# Shaping an antibody against a Rieske protein

The surface this antibody Fv covers on its target, a Rieske domain-containing protein from Chloroflexota, is built mostly of strands and loops. The heavy chain lies over a nonpolar patch of tryptophan, isoleucine, proline and phenylalanine. The light chain covers a more polar flank, and the two meet around a helical lysine. Every structure and binding effect described here is predicted by computation, not measured.

Target: MVEQEFVKVAEVGDVAPGEMTVVRLDRDQILLANVGGTFHAINNMCSHMKGRLAKSWLDDVEVICPFHSSRFSVVTGEALTRPATKSVQTYEVRISGEEILIKSANV

Starting antibody: VH: EVQLVQSGAEVKKPGASVKVSCKASGYTFTLAFIHWVRQAPGQGLEWIGYIHPELGLATYRRKFQGRVTMTADTSTSTVYMELSSLRSEDTAVYYCARQELIPGRYPGLDYWGQGTLVTVSS VL: DVQVTQSPSSLSASVGDRVTITCRSSQSLFEDFPDYQLSWYLHKPGKAPQLLIYEVSNRASGVPDRFSGSGSGTDFTLTISSLQPEDFATYYCQQEHGRRSTFGQGTKVEIK

Structure prediction before any mutation:
């Protein structure tokens, strides 16, 4: 089994509270959200229509899919409102100084 | 077929506000973002922000945060951009432009309004 | 904020010339993302800008095949294979990352 390691994907100053951005880890597009100073990471692709979640907006811990207004928790990845029903993948986040690191599956 | 028609030219004094409208037709209004872009005399294009017309939510370039407000009226298929506390350097042609929402695709700004000249002079 | 810088700021060319315009992003853009991270526009005085290229290399509807886009990472190129009289204009790249966007400062293509 390959050991997983944390990889730097951004700096804390890159994402203001209430904002989101997109980072890449391996083959994944990851939505990185700053909720009140706490960073969360989920897969950026809406499970219903593969829409980009980071182009939309946060409502507290919920991100809104821009195509059909389904809501996902950035904390748990859970689909909270229809038409989406399947969760999106979450990623473990670590802050080291000014660096935001996400746990890689392929290290 | 797709058209974005903007309101007419405006002349304003420093410190005033301006509200520019952009009426969309020829497509499903709620299935695209509307961006605003300006060009000052002798300058390049400057991105201001975009709005999701159905959600009524907008994002602005940081330099405009606190001075710009975008709103949408789905019943008239119209987007508005209001810029307050005007300065002489806000003199520019202001454009609205469409970015279509298509699953798995990320088009650029494919249709543009004709532009609205806003002149700020004392 | 992500910055994009175009090169050159202006150039002179003749009809039939091959023209190359470069856009450099301060942040790496991932070519295999399904994101529209870099687009190219043509802008003539008195007219609205016209989309030429989206998603780095895709021509917009109605854009002639003499226009092509390429690049990856931080370096991107618009190429006009054989310049036509209607191609004398100012060209802009636009990058988008997350919910924010910026345009390059423009490249003016003038008749020699």
């Amino acid at each position: 089994m390959v050991e997983q390691e944390f990889v730097k994907v951004a700096e804390v100053g890159d994402v203001a509270p209430g904002e989101m951005t997109v980072v890449r880890l391996d083959r994944d597009q990851i939505l990185l959200a700053n909720v009140g100073g706490t960073f969360h990471a989920i897969n950026n692709m809406c499970s219903h229509m593969k829409g980009r979640l980071a182009k939309s907006w946060l409502d507290d811990v919920e991100v809104i899919c821009p195509f059909h207004s389904s809501r996902f928790s950035v904390v748990t990845g859970e689909a909270l409102t229809r038409p989406a029903t399947k969760s999106v993948q979450t990623y473990e986040v670590r802050i080291s100084g000014e660096e935001i690191l996400i746990k890689s599956a392929n290290v | 077929e797709v058209q974005l028609v903007q309101s007419g030219a405006e002349v304003k004094k420093p410190g005033a506000s301006v509200k520019v409208s952009c009426k969309a037709s020829g497509y499903t209004f709620t299935l695209a973002f509307i961006h605003w872009v300006r060009q000052a005399p002798g300058q390049g294009l400057e991105w201001i922000g975009y709005i999701h017309p159905e959600l009524g939510l907008a994002t602005y370039r940081r330099k405009f945060q606190g001075r710009v407000t975008m709103t949408a009226d789905t019943s008239t298929s119209t987007v508005y951009m209001e810029l307050s506390s005007l300065r002489s350097e806000d003199t520019a042609v202001y454009y609205c432009a469409r970015q279509e929402l298509i699953p798995g695709r990320y088009p650029g700004l494919d249709y543009w309004g004709q532009g609205t000249l806003v002149t700020v002079s004392s | 904020d992500v910055q994009v810088t175009q090169s050159p700021s202006s150039l002179s060319a003749s009809v039939g010339d091959r023209v190359t315009i470069t856009c450099r992003s301060s942040q790496s853009l991932f070519e295999d993302f399904p994101d529209y991270q870099l687009s190219w526009y043509l802008h003539k005085p008195g007219k609205a800008p016209q989309l030429l290229i989206y998603e780095v290399s895709n021509r917009a509807s109605g854009v002639p095949d003499r226009f092509s886009g390429s690049g990856s990472g931080t370096d991107f190129t618009l190429t006009i294979s054989s310049l036509q009289p209607e191609d004398f204009a100012t060209y802009y790249c636009q990058q988008e990352h997350g919910r924010r966007s910026t345009f390059g400062q423009g490249t003016k293509v003038e008749i020699k």

Numbering is sequential along each chain. Antibody residues are labelled heavy or light, and all others belong to the target. Each design mutates the running best and is compared with it.

## CDR-H2 and CDR-L1

Design 1 makes the mutation heavy Leu55→Ile in CDR-H2, where the leucine rests against target Trp57 and Ile64. The result is a predicted gain, and this becomes the running best. Isoleucine keeps both partners, and heavy Tyr50 settles against Lys55, although some contacts go, including a salt bridge from light Asp35 to Arg52. Branching closer to the backbone may fit this nonpolar patch better.

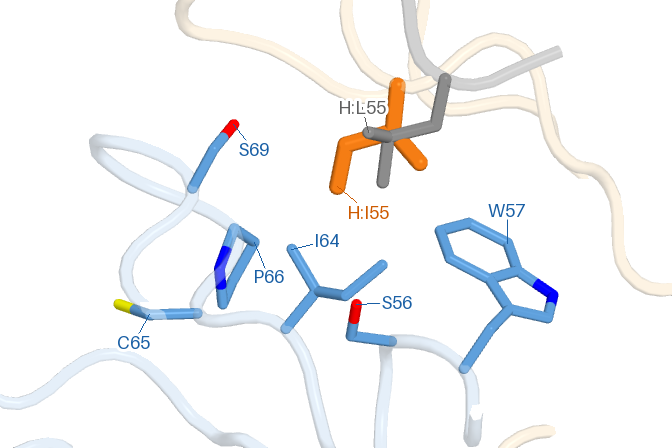
Heavy Leu55→Ile, with the old side chain gray, the new one orange, and target residues including Trp57, Ile64 and Pro66 blue. Throughout, dashed lines are the polar contacts of just the one model drawn; only those that persist from model to model count as bonds in the text.

Design 2 tries light Phe33→Tyr in CDR-L1. In the running best, the phenylalanine lies against target Arg24, Arg27 and Asp28. A predicted gain follows, and the mutation is kept. Tyrosine has no stable partner, but light Pro34 now meets Val22 and Val23 and heavy Pro103 meets Met49, while heavy Thr59 loses its hydrogen bond to Trp57. The benefit may be indirect, arising from how the loop sits.

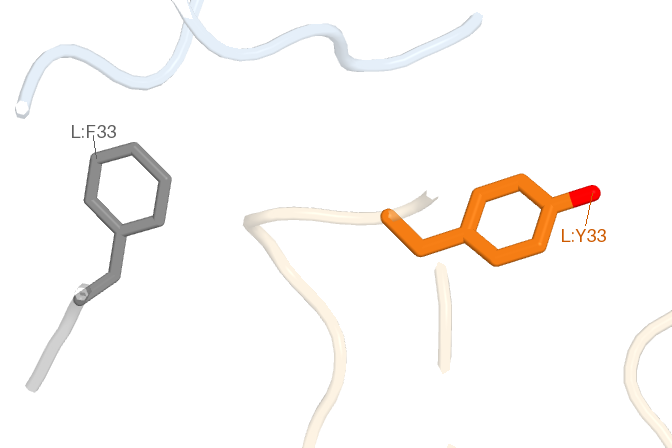
Light Phe33→Tyr, with the old antibody overlaid on the new pose and no target residue near enough to draw.

Design 3 combines heavy Leu57→Gly with light Gln37→Thr. The leucine, in CDR-H2, leans on target Trp57, and the glutamine, in CDR-L1, only grazes Arg52. Together they give a predicted gain, and both are carried forward. Glycine scarcely reaches Trp57 and threonine makes no lasting contact, while heavy Tyr106 trades Met45 for Lys55. These contacts do not explain the gain, and this comparison cannot assign it to either mutation.

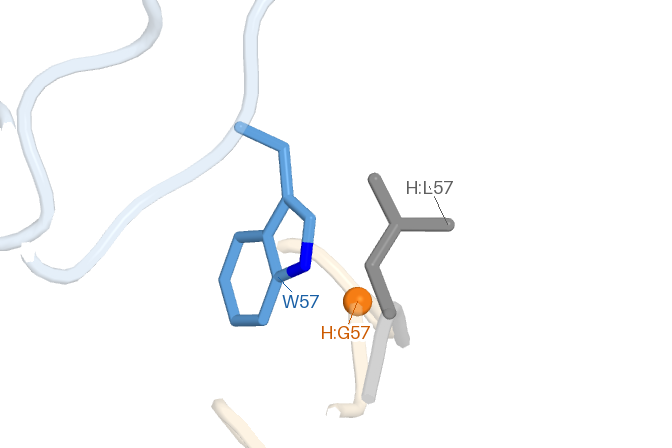
Heavy Leu57→Gly beside target Trp57.

## Around target Lys55 and Trp57

Design 4 pairs heavy Phe33→Tyr in CDR-H1 with heavy Arg105→Thr in CDR-H3. The phenylalanine touches target Lys55, Trp57 and Pro66, and the arginine's backbone hydrogen-bonds to Arg52. The pair brings a predicted loss and is set aside. Threonine preserves the backbone bond, while tyrosine keeps Lys55 and Trp57 but loses Pro66. The added hydroxyl may displace the ring, though either mutation could be responsible.

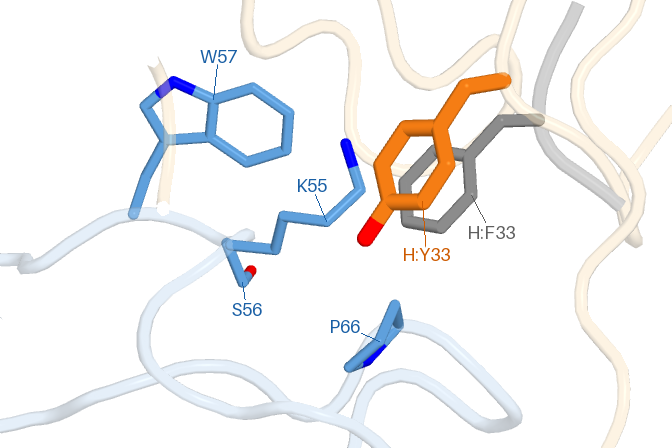
Heavy Phe33→Tyr among target Lys55, Ser56, Trp57 and Pro66.

Design 5 introduces light Arg99→Thr in CDR-L3. The arginine forms a salt bridge with target Glu19, lies along Lys55 and Trp57, and hydrogen-bonds to the backbone of Ser56. The predicted loss is large, so arginine stays. Threonine touches only Ala54, and new salt bridges elsewhere, including heavy Arg62 to Glu19, do not compensate. A short, neutral side chain probably cannot replace arginine's combination of reach, charge and hydrogen bonding.

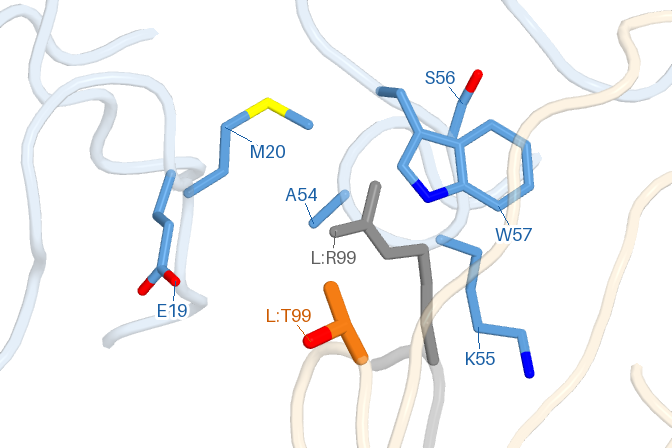
Light Arg99→Thr with target Glu19, Ala54, Lys55, Ser56 and Trp57.

## The target's Pro66 loop and the light-chain flank

In design 6 the mutation is heavy Leu101→Asn, at a CDR-H3 leucine that covers target Pro66 and Phe67. It produces a large predicted loss and is dropped. Asparagine still touches Phe67 and hydrogen-bonds to the backbone of Pro66, but no longer packs against that proline. A polar amide must shed water to enter such a site, and the new bond probably fails to repay that cost and the lost nonpolar contact.

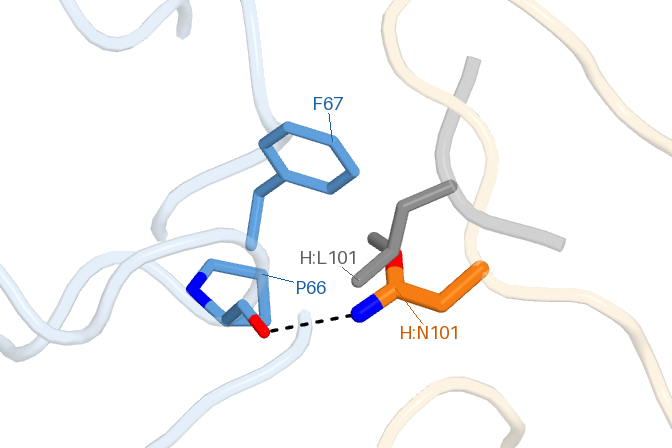
Heavy Leu101→Asn beside target Pro66 and Phe67.

Design 7 carries light Asp35→Gln in CDR-L1, where the aspartate sits against target Val22. The outcome is a predicted loss, and the running best stands. Glutamine finds no steady partner. Light Phe30 takes up contact with Val22, but heavy Tyr106 leaves Lys55 and light Arg99 leaves Trp57. The shorter, charged aspartate may help seat the loop in a way that suits the wider interface.

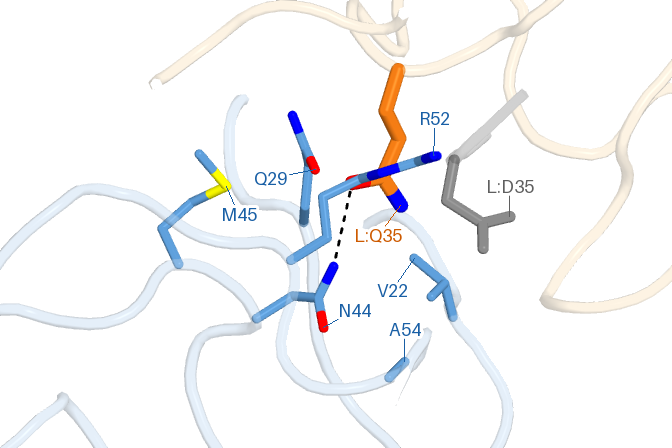
Light Asp35→Gln with target residues including Val22, Gln29 and Arg52.

Design 8 tests heavy His52→Tyr in CDR-H2. The histidine nestles against target Trp57 and Pro66 and hydrogen-bonds to the proline's backbone. A large predicted loss rules the mutation out. The complex cannot be modelled with confidence, so its new contacts are unknown. Plausibly, the longer tyrosine cannot place its hydroxyl where histidine places a ring nitrogen.

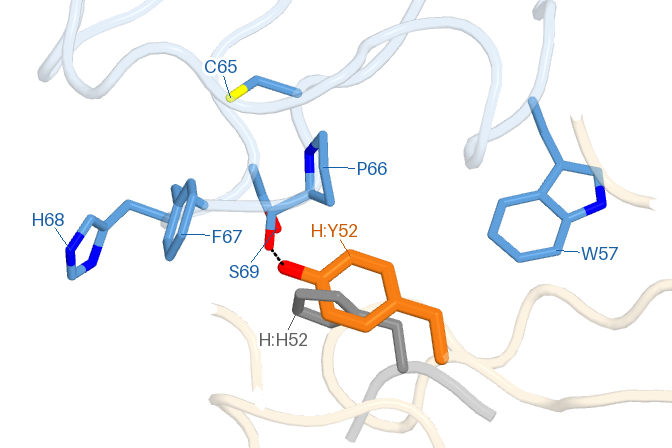
Heavy His52→Tyr near target Trp57 and the stretch from Cys65 to Ser69.

Design 9 makes heavy Leu101→Arg, replacing the leucine over target Pro66 and Phe67. Here the predicted loss is large, and leucine is retained. No reliable pose emerges from which to read contacts. Taken with the asparagine result, this suggests that the site favors a compact nonpolar side chain over a polar or charged one.

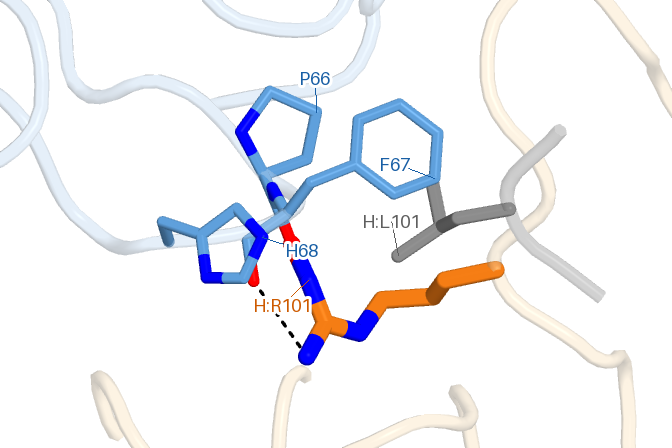
Heavy Leu101→Arg with target Pro66, Phe67 and His68.

## The nonpolar patch from target Trp57 to Phe67

Design 10 introduces heavy Gly57→Phe, where the glycine only brushes target Trp57. This gives a large predicted loss and is not kept. The ring reaches both Trp57 and Ile64, but heavy Ile55 loses Trp57 and heavy Leu31 loses Phe67. The bulky ring may win its own contacts by crowding a well-placed neighbor.

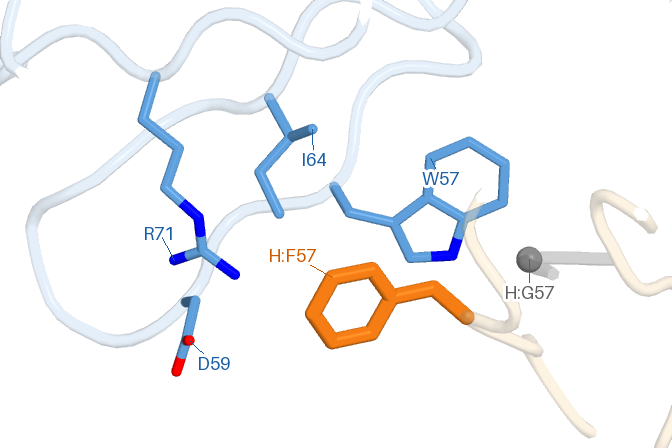
Heavy Gly57→Phe among target Trp57, Asp59, Ile64 and Arg71.

Design 11 tries heavy His52→Phe, at the histidine that touches target Trp57 and bonds to the backbone of Pro66. Histidine stays, because the change brings a large predicted loss. As with tyrosine, the pose is too uncertain to interpret. Phenylalanine's side chain cannot hydrogen-bond, and the two results suggest that histidine's small size and polar nitrogen matter more than aromatic character alone.

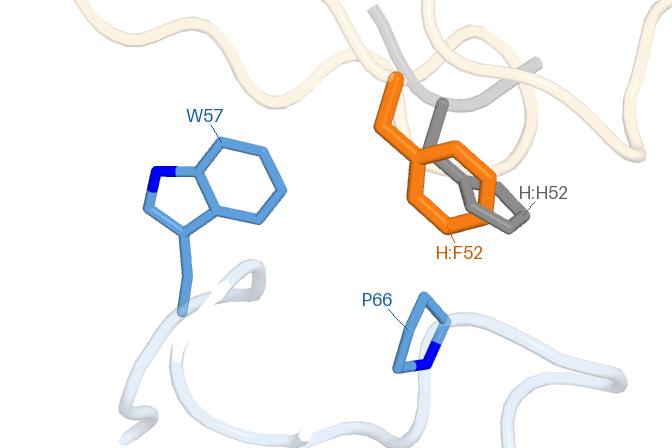
Heavy His52→Phe beside target Trp57 and Pro66.

Design 12 carries heavy Pro103→Val in CDR-H3, where the proline rests on target Phe67. A predicted loss leaves the running best unchanged. Valine also meets Phe67, although light Arg99 slips off Trp57. With the local contact preserved, a likely explanation is that proline's rigid ring helps hold the loop in shape.

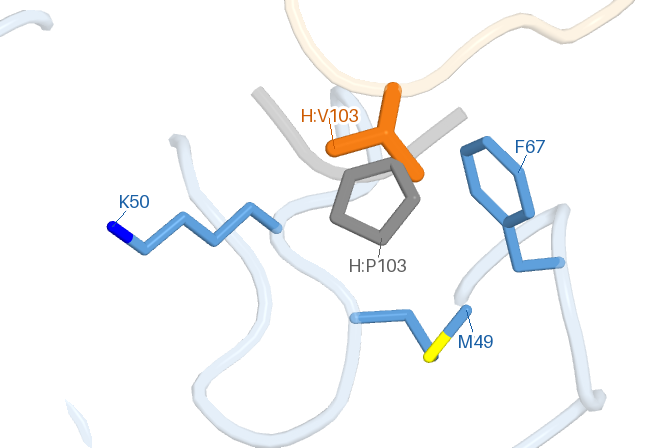
Heavy Pro103→Val with target Met49, Lys50 and Phe67.

Design 13 makes heavy Gly57→Leu, returning the starting residue to a spot where glycine hardly meets target Trp57. It yields a predicted gain and becomes the running best. Leucine lies against Trp57 again and heavy Glu54 gains a hydrogen bond to Ser69, though heavy Leu31 loses Phe67. Leucine seems to fill space that glycine leaves empty, without phenylalanine's crowding. By inference, the gain in design 3 came from light Gln37→Thr.

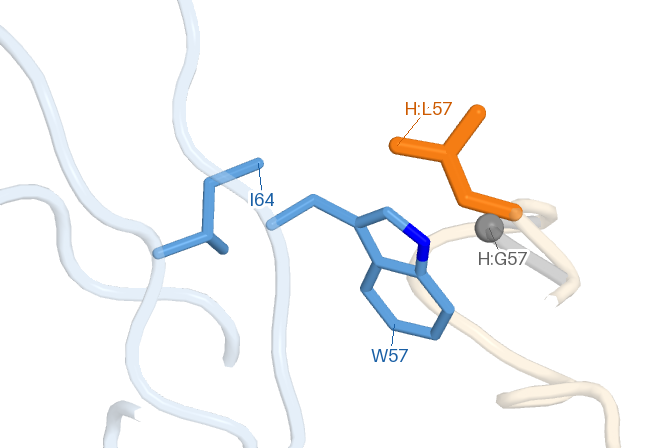
Heavy Gly57→Leu beside target Trp57 and Ile64.

## CDR-L1 and CDR-H1

Design 14 tests light Tyr33→Glu, at a tyrosine with no stable target contact. The result is a predicted loss, so tyrosine remains. Glutamate touches Arg24 without forming a salt bridge. Light His97 picks up Val22, but light Pro34 loses Val22 and Val23, and heavy Glu54 loses its bond to Ser69. Those proline contacts appeared when tyrosine replaced phenylalanine, which supports the idea that tyrosine helps position its neighbor.

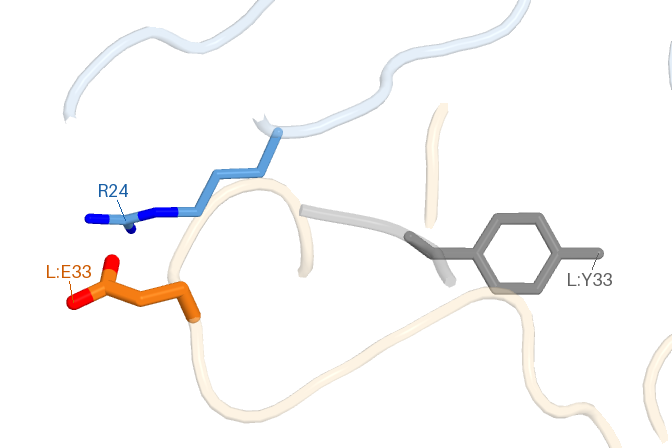
Light Tyr33→Glu near target Arg24, with the old antibody overlaid on the new pose.

In design 15, heavy Phe33→Gln replaces the ring that contacts target Lys55, Trp57 and Pro66. A large predicted loss follows, and the mutation is discarded. Glutamine merely skims Lys55 and Pro66, and heavy Glu54 again lets go of Ser69. A flexible amide probably cannot supply the broad nonpolar face that spans these target residues.

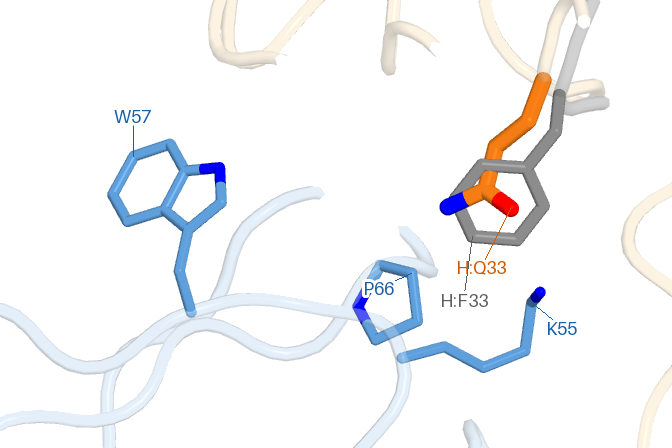
Heavy Phe33→Gln among target Lys55, Trp57 and Pro66.

Design 16 introduces light Pro34→Tyr. The proline fits against target Val22, Val23 and Arg24, and its backbone hydrogen-bonds to Gln29. The change gives a predicted loss and is not adopted. Tyrosine makes only glancing contact with Gln29. The compact proline likely both shapes CDR-L1 and fits against this strand in a way the large ring cannot.

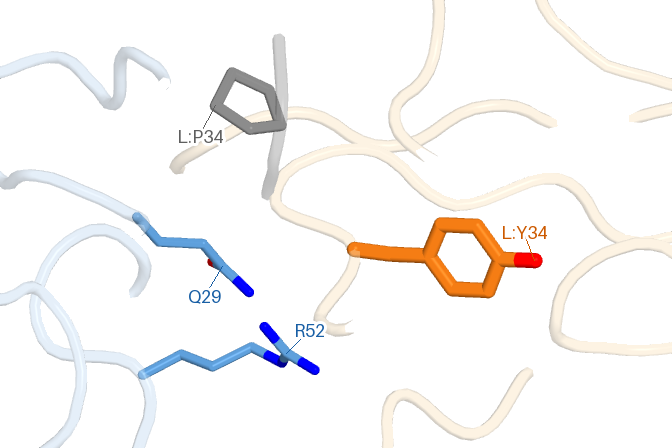
Light Pro34→Tyr with target Gln29 and Arg52, the old antibody overlaid on the new pose.

## The whole interface

Design 13 is the overall best, with a large predicted gain over the start and a confidently modelled interface. It carries heavy Leu55→Ile, light Phe33→Tyr and light Gln37→Thr.

Final antibody: VH: EVQLVQSGAEVKKPGASVKVSCKASGYTFTLAFIHWVRQAPGQGLEWIGYIHPEIGLATYRRKFQGRVTMTADTSTSTVYMELSSLRSEDTAVYYCARQELIPGRYPGLDYWGQGTLVTVSS VL: DVQVTQSPSSLSASVGDRVTITCRSSQSLFEDYPDYTLSWYLHKPGKAPQLLIYEVSNRASGVPDRFSGSGSGTDFTLTISSLQPEDFATYYCQQEHGRRSTFGQGTKVEIK

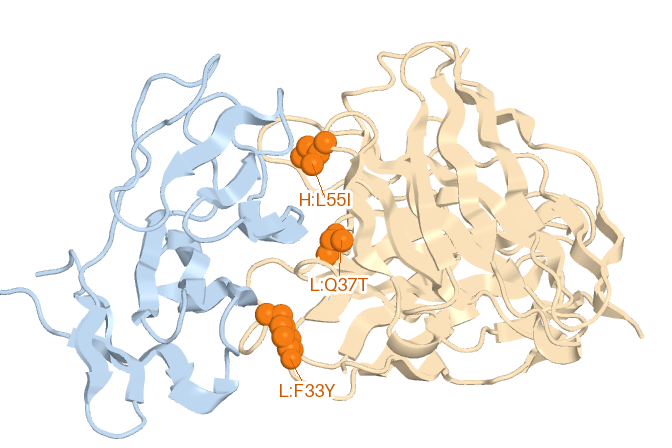
The final complex, with the target pale blue, the antibody pale orange, and side chains that differ from the start as orange spheres.

The predictions favor closely fitted nonpolar side chains over target Trp57, Ile64, Pro66 and Phe67: phenylalanine at heavy 33, isoleucine at heavy 55, leucine at heavy 57 and 101, and proline at heavy 103. They also favor residues that combine packing with precise polar bonds, namely heavy His52 at the Pro66 backbone and light Arg99 at Glu19 and Ser56. Heavy Tyr50, heavy Gln99 and light Glu96 make polar contacts with Lys55, though no design tests them.

In CDR-L1, the predictions prefer light Tyr33, light Pro34, light Asp35 and, by inference, light Thr37, apparently as much for loop shape as for direct contact. The changes to avoid are polar side chains at heavy 33 or 101, larger rings at heavy 52, bulky aromatics at heavy 57 or light 34, and a short neutral residue at light 99. On this surface, a new contact is no assurance of a predicted gain, especially when it costs the packing already in place.